Refining a minibinder against adenosine 5'-phosphosulfate reductase

The starting design was a 72-residue minibinder that laid its third helix and the following tail against adenosine 5'-phosphosulfate reductase from Neisseria meningitidis serogroup B. All structures and binding outcomes here were computed, not measured.

Target sequence: METTLFKPALWQIPHIGSGGETALAEKTETLKQRLHRIVGSHRDARFASSLAAEDMVITDLIAGENLNIGIFTLDTGLLHTETLNLLDRLGRAYPHLRIKRFRPVREDADRYVESKGRFAFYDSVEARRECCRIRKTEPLNRAIAGADAWLTGQRREQSATRTELPFAEYDAGRGIGKYNPIFDWSEHDVWAYILANNVPYNDLYRQGFPSIGCDPCTRPVKAGEDIRAGRWWWEGRNSKECGLHK

Starting design: MLEREIERVLRRAERIEDPEEYNRFLERFFLPLLERAQRGELSPDEAREIRRLKIYLENQAWRRGFYRYERR

Predicted starting complex, target first:
Amino acid sequence: METTLFKPALWQIPHIGSGGETALAEKTETLKQRLHRIVGSHRDARFASSLAAEDMVITDLIAGENLNIGIFTLDTGLLHTETLNLLDRLGRAYPHLRIKRFRPVREDADRYVESKGRFAFYDSVEARRECCRIRKTEPLNRAIAGADAWLTGQRREQSATRTELPFAEYDAGRGIGKYNPIFDWSEHDVWAYILANNVPYNDLYRQGFPSIGCDPCTRPVKAGEDIRAGRWWWEGRNSKECGLHK
Amino acid sequence: MLEREIERVLRRAERIEDPEEYNRFLERFFLPLLERAQRGELSPDEAREIRRLKIYLENQAWRRGFYRYERR
Repeated sequence: METTLFKPALWQIPHIGSGGETALAEKTETLKQRLHRIVGSHRDARFASSLAAEDMVITDLIAGENLNIGIFTLDTGLLHTETLNLLDRLGRAYPHLRIKRFRPVREDADRYVESKGRFAFYDSVEARRECCRIRKTEPLNRAIAGADAWLTGQRREQSATRTELPFAEYDAGRGIGKYNPIFDWSEHDVWAYILANNVPYNDLYRQGFPSIGCDPCTRPVKAGEDIRAGRWWWEGRNSKECGLHK
Repeated sequence: MLEREIERVLRRAERIEDPEEYNRFLERFFLPLLERAQRGELSPDEAREIRRLKIYLENQAWRRGFYRYERR
């Protein structure tokens, strides 16, 4: 009964060296201009934050530029404690922001668990997508109802499914504009900004999580693996999206 | 009735931070349930719940660095 424990090398927050400050400053100014353009083009733009590192960059800029962009997060009922703790810390870090929380309809979430089981999303892509519909898509629809645009923190570098991600697109399913203002930032750019500006971030990043979703659907990633390898790892590659972005 | 035992396993496992303590807990309290499910000694619904729990607990082992158990 002897057990030998292995701790693999996990993904780590990138080391930020010197020498990139001018390029980061230019990217930051471009991102600010994109956010100002969105505010100037829309009466009611809302930012969907999952409290990811890139979302915290956007949040910090919205606060610092005093932009009229409503920020919300989806509290799925399945988030890590660390994610909930970050959300609480944001109230202190940005006391002038009101980050709204949207939760699933409790009866629908309870019915899913009652009829299928608490971990039914491990059975199939279909079961997982239904869980995501109840806990993410439906609350998202409520969070952006009445808005004329919404923003995400999606970036091209995050996965193969995002290499063609534009700054602006039309959300046909919802009939409004959709923006990805940070689409061209690298992982290095995101962390350079966060560390230089002392931006709050999720403690899980220090535990080998380069991409963070719901607790049961997210795990740490080994060094050198794709940064989304820890998301829905039990599924095939073609299915690894929650449906929030089509 | 296995549902309460599953909930007890989950609550205990989530509070264990020490890697070796976590592994010993799973070997003592979860592995027997998994073996019963694999041998057909549980109802189909119970066996399904145990398989689901396996995926979750292996994920939690990854979070704690229990690489060898996860590869069992």

Along binder helix 3, Arg48, Arg52, Ile55 and Tyr56 covered a target patch around Phe119, Tyr122 and Asp123. Binder Asn59, Gln60 and Trp62 met the target loop running from Asp215 to Lys222, and Arg63 paired with target Glu82. The tail rested on the target's N-terminal segment. Each step made replacements in the parent sequence, meaning the best design so far.

Step 1 combined Tyr56→Leu and Arg64→Glu in helix 3 with Gly65→Trp just beyond it, and computed binding stayed about level. Leu56 kept target Phe119 but lost Tyr122 and Pro216, while Trp65 reached target Lys7, Pro8 and Leu10 in a shifted pose. Position 64 remained out of steady contact. Gains and losses may have cancelled, and the parent sequence stood.

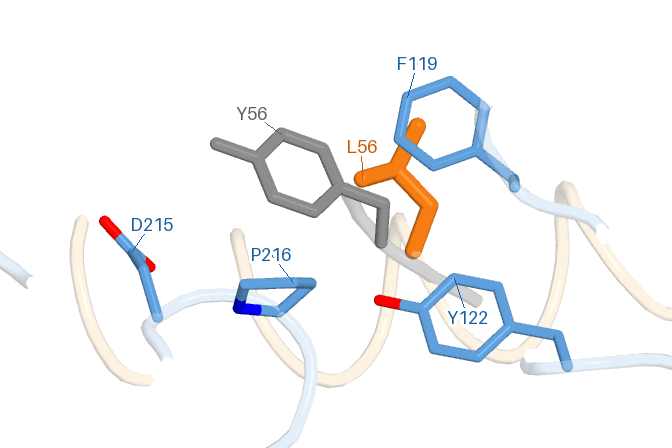
Tyr56→Leu, with the old side chain gray, the new one orange, and target Phe119, Tyr122 and Pro216 blue. Only one of the repeated predictions is pictured each time, with dashes for its possible hydrogen bonds; only those that persist from model to model count as bonds in the text.

Step 2 tried Arg11→Glu, Glu20→Leu and Arg52→Leu, one in each helix, and gave a comparable predicted binder, which was not kept. Arg52 had formed a salt bridge with target Asp123 and a hydrogen bond to the Lys116 backbone; leucine instead lay against Phe119, Tyr122 and Asp123. Leu20 settled on target Leu5, which binder Phe66 released, and position 11 had no lasting partner.

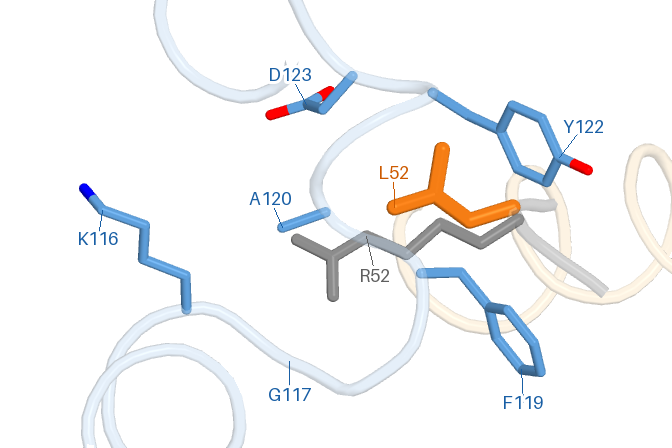
Arg52→Leu beside target Lys116, Phe119, Tyr122 and Asp123.

With Glu7→Asp in helix 1, Pro19→Ala in helix 2 and Tyr56→Trp, step 3 left computed binding essentially unchanged and was set aside. Tryptophan held target Phe119 and Pro216 but lost Tyr122, so a larger ring brought no evident benefit. Asp7 and Ala19 hardly engaged the target.

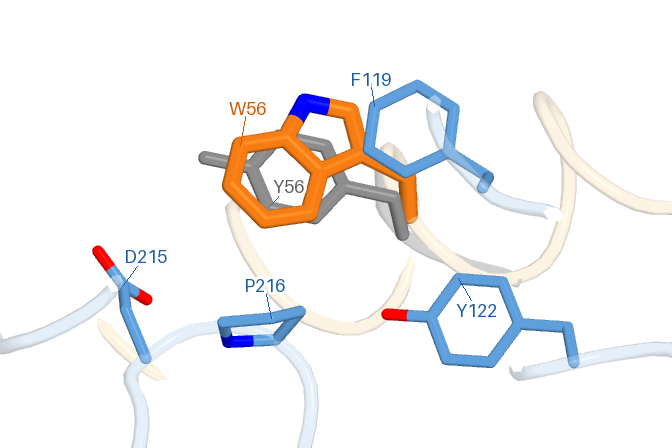
Tyr56→Trp near target Phe119, Tyr122 and Pro216.

Step 4 introduced Glu7→Trp, Arg63→Ile and the tail replacement Phe66→Tyr. Computed binding went down, and the variant was dropped. No reliable pose emerged to explain this, although isoleucine could not have preserved the salt bridge from Arg63 to target Glu82.

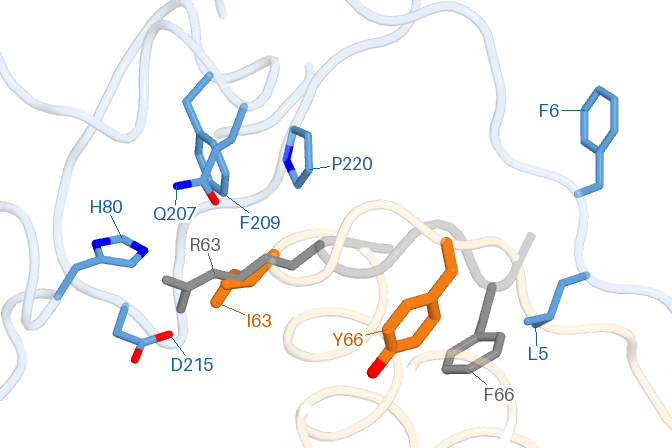
Arg63→Ile and Phe66→Tyr with target Leu5, His80, Phe209 and Asp215.

In step 5, Glu20→Leu, Arg52→Leu and Trp62→His made no appreciable difference to computed binding, so the parent sequence remained. The pose moved, with Leu20 on target Thr3 and Leu52 again on the aromatic patch. Trp62 had spanned target Pro8, Arg219, Pro220 and Lys222, whereas the smaller histidine reached only Pro220.

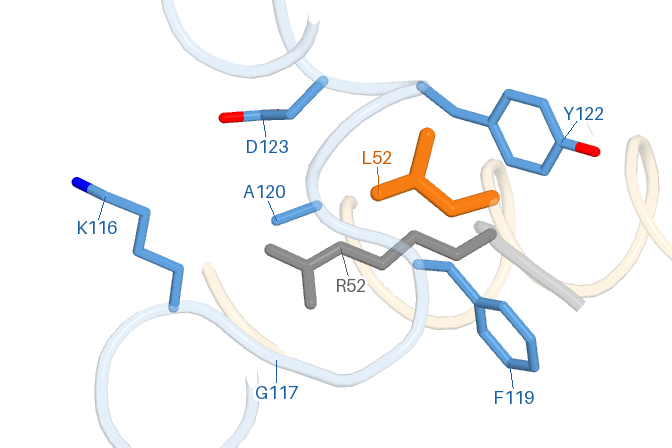
Arg52→Leu among target Phe119, Ala120, Tyr122 and Asp123.

Step 6 made Arg52→Leu alone and produced a better predicted binder, which became the parent sequence. Leucine exchanged arginine's polar bonds for packing that included target Phe119 and Tyr122, whose rings probably suit a nonpolar neighbor. Binder Arg48 took over the hydrogen bond to the target Lys116 backbone, and Leu53 joined in against Phe119. The accompanying replacements in steps 2 and 5, which shared Glu20→Leu, had apparently masked this benefit.

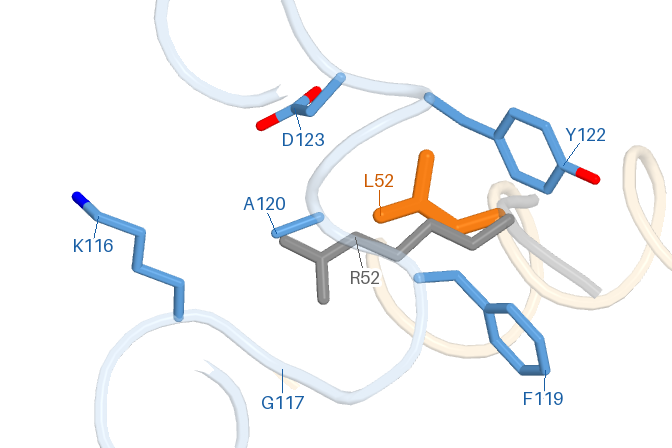
Arg52→Leu with target Lys116, Phe119, Tyr122 and Asp123.

Step 7 brought together Glu7→Asp and the helix 3 replacements Ile55→Leu and Arg63→Tyr. Computed binding went up sharply, and all three were carried forward. In the parent sequence, Arg63 had formed salt bridges with target Glu82 and Asp215 and touched Phe209. Tyrosine lay against His80, Glu82 and Leu204 and hydrogen-bonded to Glu82, suggesting that a ring with a polar tip suited this mixed surface. Leu55 kept target Tyr122 and added Trp233, to which binder Asn59 gained a hydrogen bond. Asp7 preserved a salt bridge to target Arg118. No single replacement could be credited.

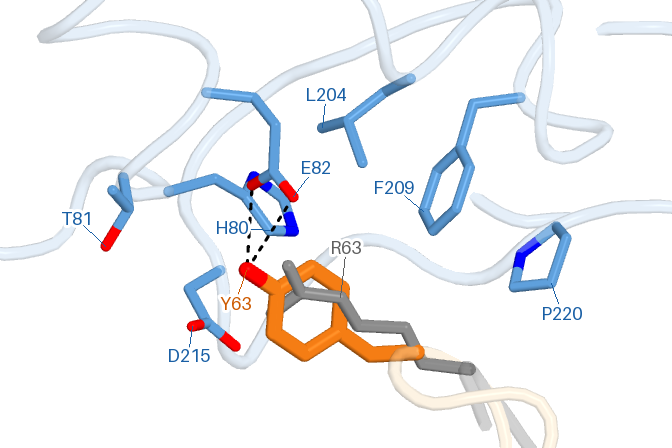
Arg63→Tyr beside target His80, Glu82, Leu204 and Asp215.

Step 8, comprising Met1→Ser at the N-terminus, Pro19→Ala and Asn59→Gln, yielded a far poorer predicted binder and was discarded. Positions 1 and 19 had no steady contact before or after, which directs suspicion to 59. Glutamine kept the hydrogen bonds to the backbone of target Asp215 and Thr218 and added one to the Asp215 side chain, but lost those to Arg219 and Trp233. Binder Leu55 also left Trp233. The extra methylene may have been too much for this site.

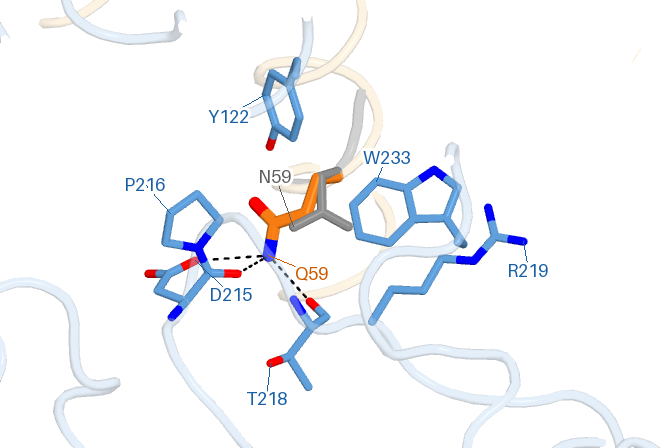
Asn59→Gln amid target Asp215, Thr218, Arg219 and Trp233.

Step 9 joined Trp62→His to Tyr67→Asp and Tyr69→Glu in the tail. Computed binding went down steeply, and the set was rejected. All three aromatic residues had touched target Pro8, so removing them together may have loosened the tail, but there was no dependable pose to confirm it.

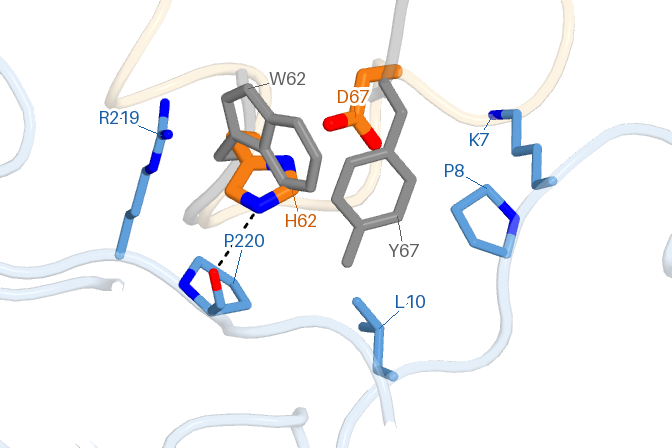
Trp62→His and Tyr67→Asp near target Lys7, Pro8, Arg219 and Pro220.

Arg48→Gln, Leu52→Lys and the tail replacement Glu70→Lys made step 10 a much poorer predicted binder, also rejected. Its placement was uncertain. Plausibly, losing the Arg48 salt bridge to target Asp123 and putting a charge on the aromatic patch both hurt; Glu70 had only grazed the target.

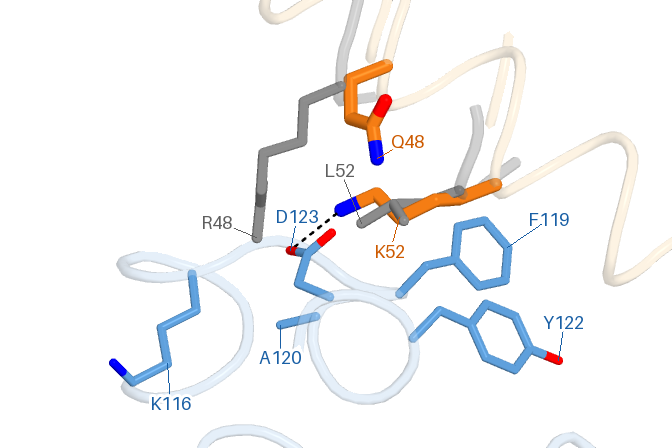
Leu52→Lys and Arg48→Gln with target Lys116, Phe119, Tyr122 and Asp123.

Step 11 combined Asp45→Ala in helix 3 with Trp62→His and Tyr69→Glu. Computed binding went up slightly, making this the parent sequence. His62 gave up target Pro8 but stayed on Arg219 and Pro220 and hydrogen-bonded to Arg219. Where Tyr69 had rested on target Leu5 and Pro8, glutamate touched Phe6 and Pro8, bonded backbone to backbone with Phe6 and paired with the positive Lys222. Ala45 made no steady contact. The contrast with step 9 suggests that Tyr67→Asp had been the main liability there.

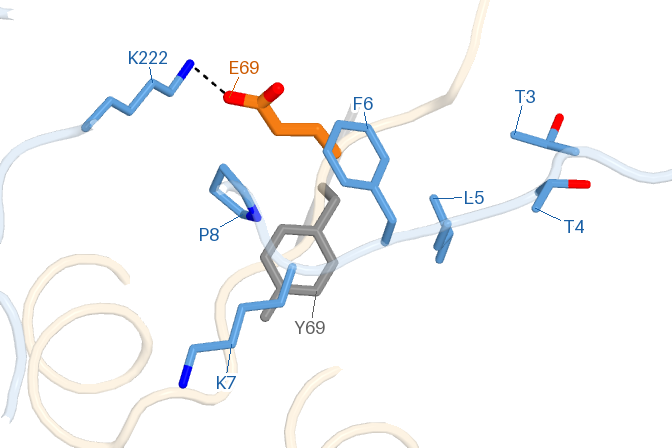
Tyr69→Glu alongside target Leu5, Phe6, Pro8 and Lys222.

After Glu58→Met in helix 3 and Glu70→Asp and Arg71→Asp in the tail, computed binding in step 12 was much as before, and the parent sequence stood. Met58 only brushed the target. Position 70 left target Thr3 and Leu5 and approached the like-charged Glu2, while position 71 traded target Thr4 and Phe6 for a backbone hydrogen bond to Lys222. The end of the tail seemed able to rearrange.

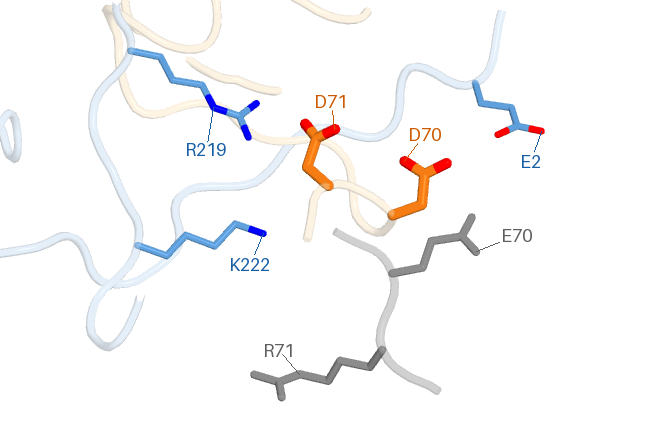
Glu70→Asp and Arg71→Asp near target Glu2, Arg219 and Lys222, with the old binder laid onto the new pose.

Step 13 tested Asn59→Gln, Gly65→Trp and Tyr67→Arg. The result was a far poorer predicted binder, without a trustworthy pose, and it was not retained. As in step 8, glutamine may have disturbed the hydrogen bonds of Asn59, although the tyrosine ring on target Pro8 was removed too.

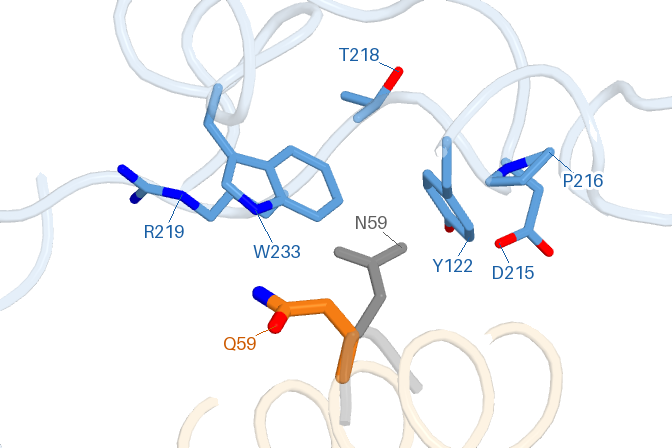
Asn59→Gln beside target Asp215, Thr218, Arg219 and Trp233.

With Arg48→Lys, Asn59→His and Glu70→Asp in step 14, computed binding went far down, leaving the parent sequence in place. Again the binder could not be placed reliably. A histidine ring may be unable to reproduce the bonds of asparagine's small amide, but its effect was not isolated.

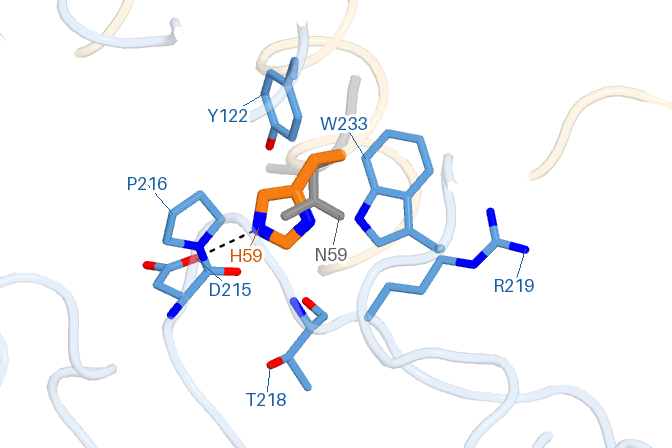
Asn59→His among target Asp215, Thr218, Arg219 and Trp233.

Step 15 used Arg48→Lys, Tyr63→Lys and Glu70→Asp, giving a poorer predicted binder that was dropped. Lys48 kept its salt bridge to target Asp123 but lost the Lys116 backbone. Lys63 stayed on target His80 and formed salt bridges with Glu82 and Asp215, yet left Leu204, and Asp70 paired with target Lys222. The new charge pairs apparently did not repay what was lost.

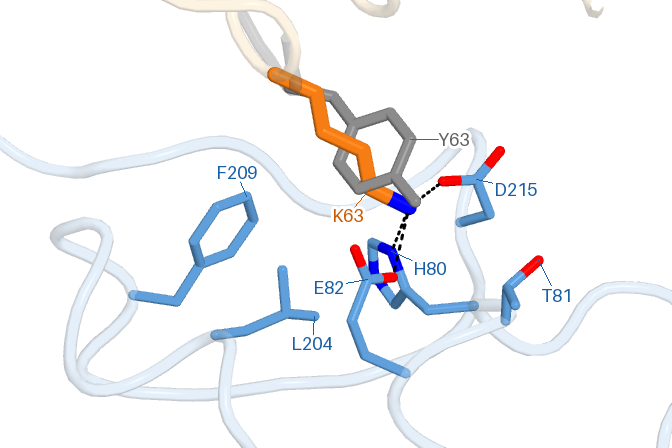
Tyr63→Lys with target His80, Glu82, Leu204 and Asp215.

Step 16 made Arg48→Lys, Tyr67→Phe and Arg71→Asp. Computed binding went down a long way, and none was kept. Phe67 touched more of the target than tyrosine had, adding Phe6, Leu10 and Lys222, but the whole binder shifted. Lys48 lost target Lys116, Asp71 lost target Thr4 and Phe6, and Leu52 came off target Tyr122 and Asp123. The tail's new contacts may have come at the expense of helix 3.

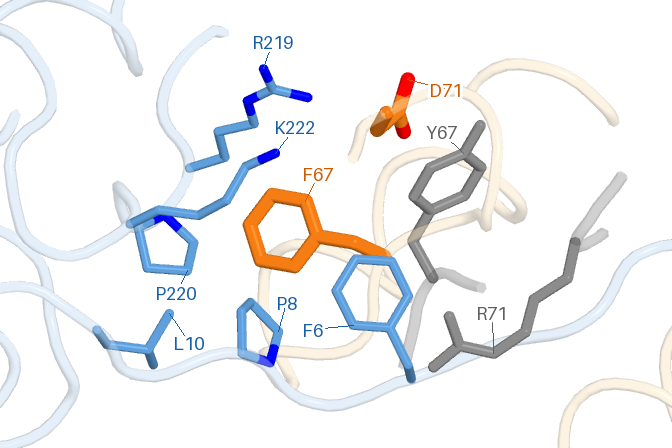
Tyr67→Phe and Arg71→Asp near target Phe6, Pro8, Leu10 and Lys222, with the old binder laid onto the new pose.

Leu55→Ile, Tyr63→Arg and Glu70→Asp, in step 17, gave a much poorer predicted binder and were discarded. Ile55 no longer reached target Trp233, Arg63 lost target Leu204 while regaining its salt bridges, and Asp70 had no steady partner. Binder Asn59 also lost its hydrogen bonds to target Arg219 and Trp233. This largely reversed step 7, supporting the value of Leu55 and Tyr63 as a pair.

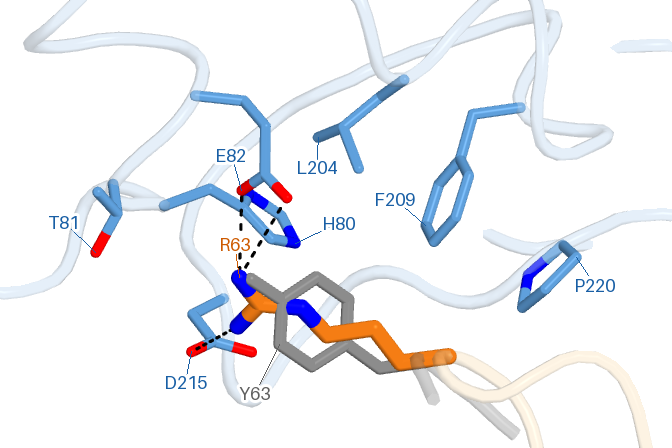
Tyr63→Arg beside target His80, Glu82, Leu204 and Asp215.

In step 18, Tyr63→Val came with Arg68→Ile and Arg71→Phe in the tail, and computed binding went down, so the parent sequence stayed. The short valine touched only target Phe209, abandoning His80, Glu82 and Leu204. Ile68 moved from target Phe6 and Lys7 to Thr3 and Leu5, and Phe71 met Thr3 but lost the backbone bond to Thr4. Either region could have contributed.

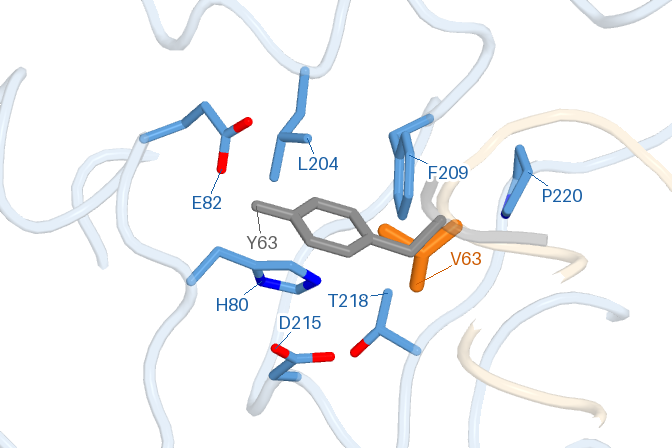
Tyr63→Val near target His80, Glu82, Leu204 and Phe209.

Step 19 introduced Tyr63→Asn, Tyr67→Met and Arg71→Asn, and the variant was a far poorer predicted binder. Asn63 turned to target Phe209 and Asp215 in place of tyrosine's partners, and Asn71 disengaged. Met67 spread over target Lys7, Pro8 and Leu10, evidently without compensating, and the set was not adopted.

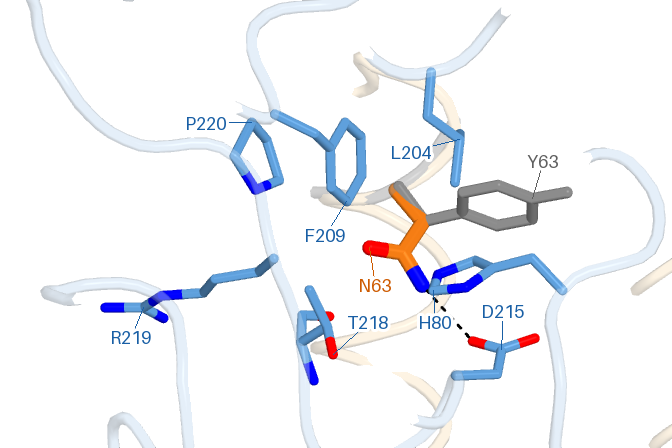
Tyr63→Asn with target His80, Leu204, Phe209 and Asp215.

The best design was the one from step 11, a far better predicted binder than the start, with a confidently modelled interface. It carried Glu7→Asp, Asp45→Ala, Arg52→Leu, Ile55→Leu, Trp62→His, Arg63→Tyr and Tyr69→Glu.

Final design: MLEREIDRVLRRAERIEDPEEYNRFLERFFLPLLERAQRGELSPAEAREIRLLKLYLENQAHYRGFYREERR

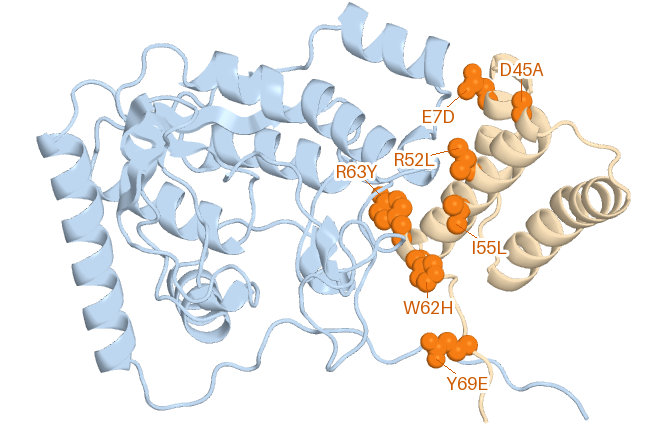
The final complex, with the target pale blue, the binder pale orange and side chains that differ from the start as orange spheres.

The predictions favored an interface carried by binder helix 3. They preferred leucine at 52 against target Phe119 and Tyr122, the only gain shown in isolation, along with leucine at 55 reaching target Trp233 and tyrosine at 63 against target His80, Glu82 and Leu204. They also favored keeping asparagine at 59 to hydrogen-bond with the target loop, and arginine at 48 to link target Asp123 and the Lys116 backbone. Position 62 accepted histidine or tryptophan. At the edges, the best design set acidic residues 3 and 7 against target Arg118, Glu69 against target Lys222, and Tyr67 on target Pro8.

Judging mostly from combined replacements, the predictions disfavored a positive charge at binder position 52, larger side chains at 59, basic or small residues at 63, and giving up Arg48 or Tyr67. Extra salt bridges or tail contacts did not improve computed binding when the packing and hydrogen bonds of helix 3 suffered.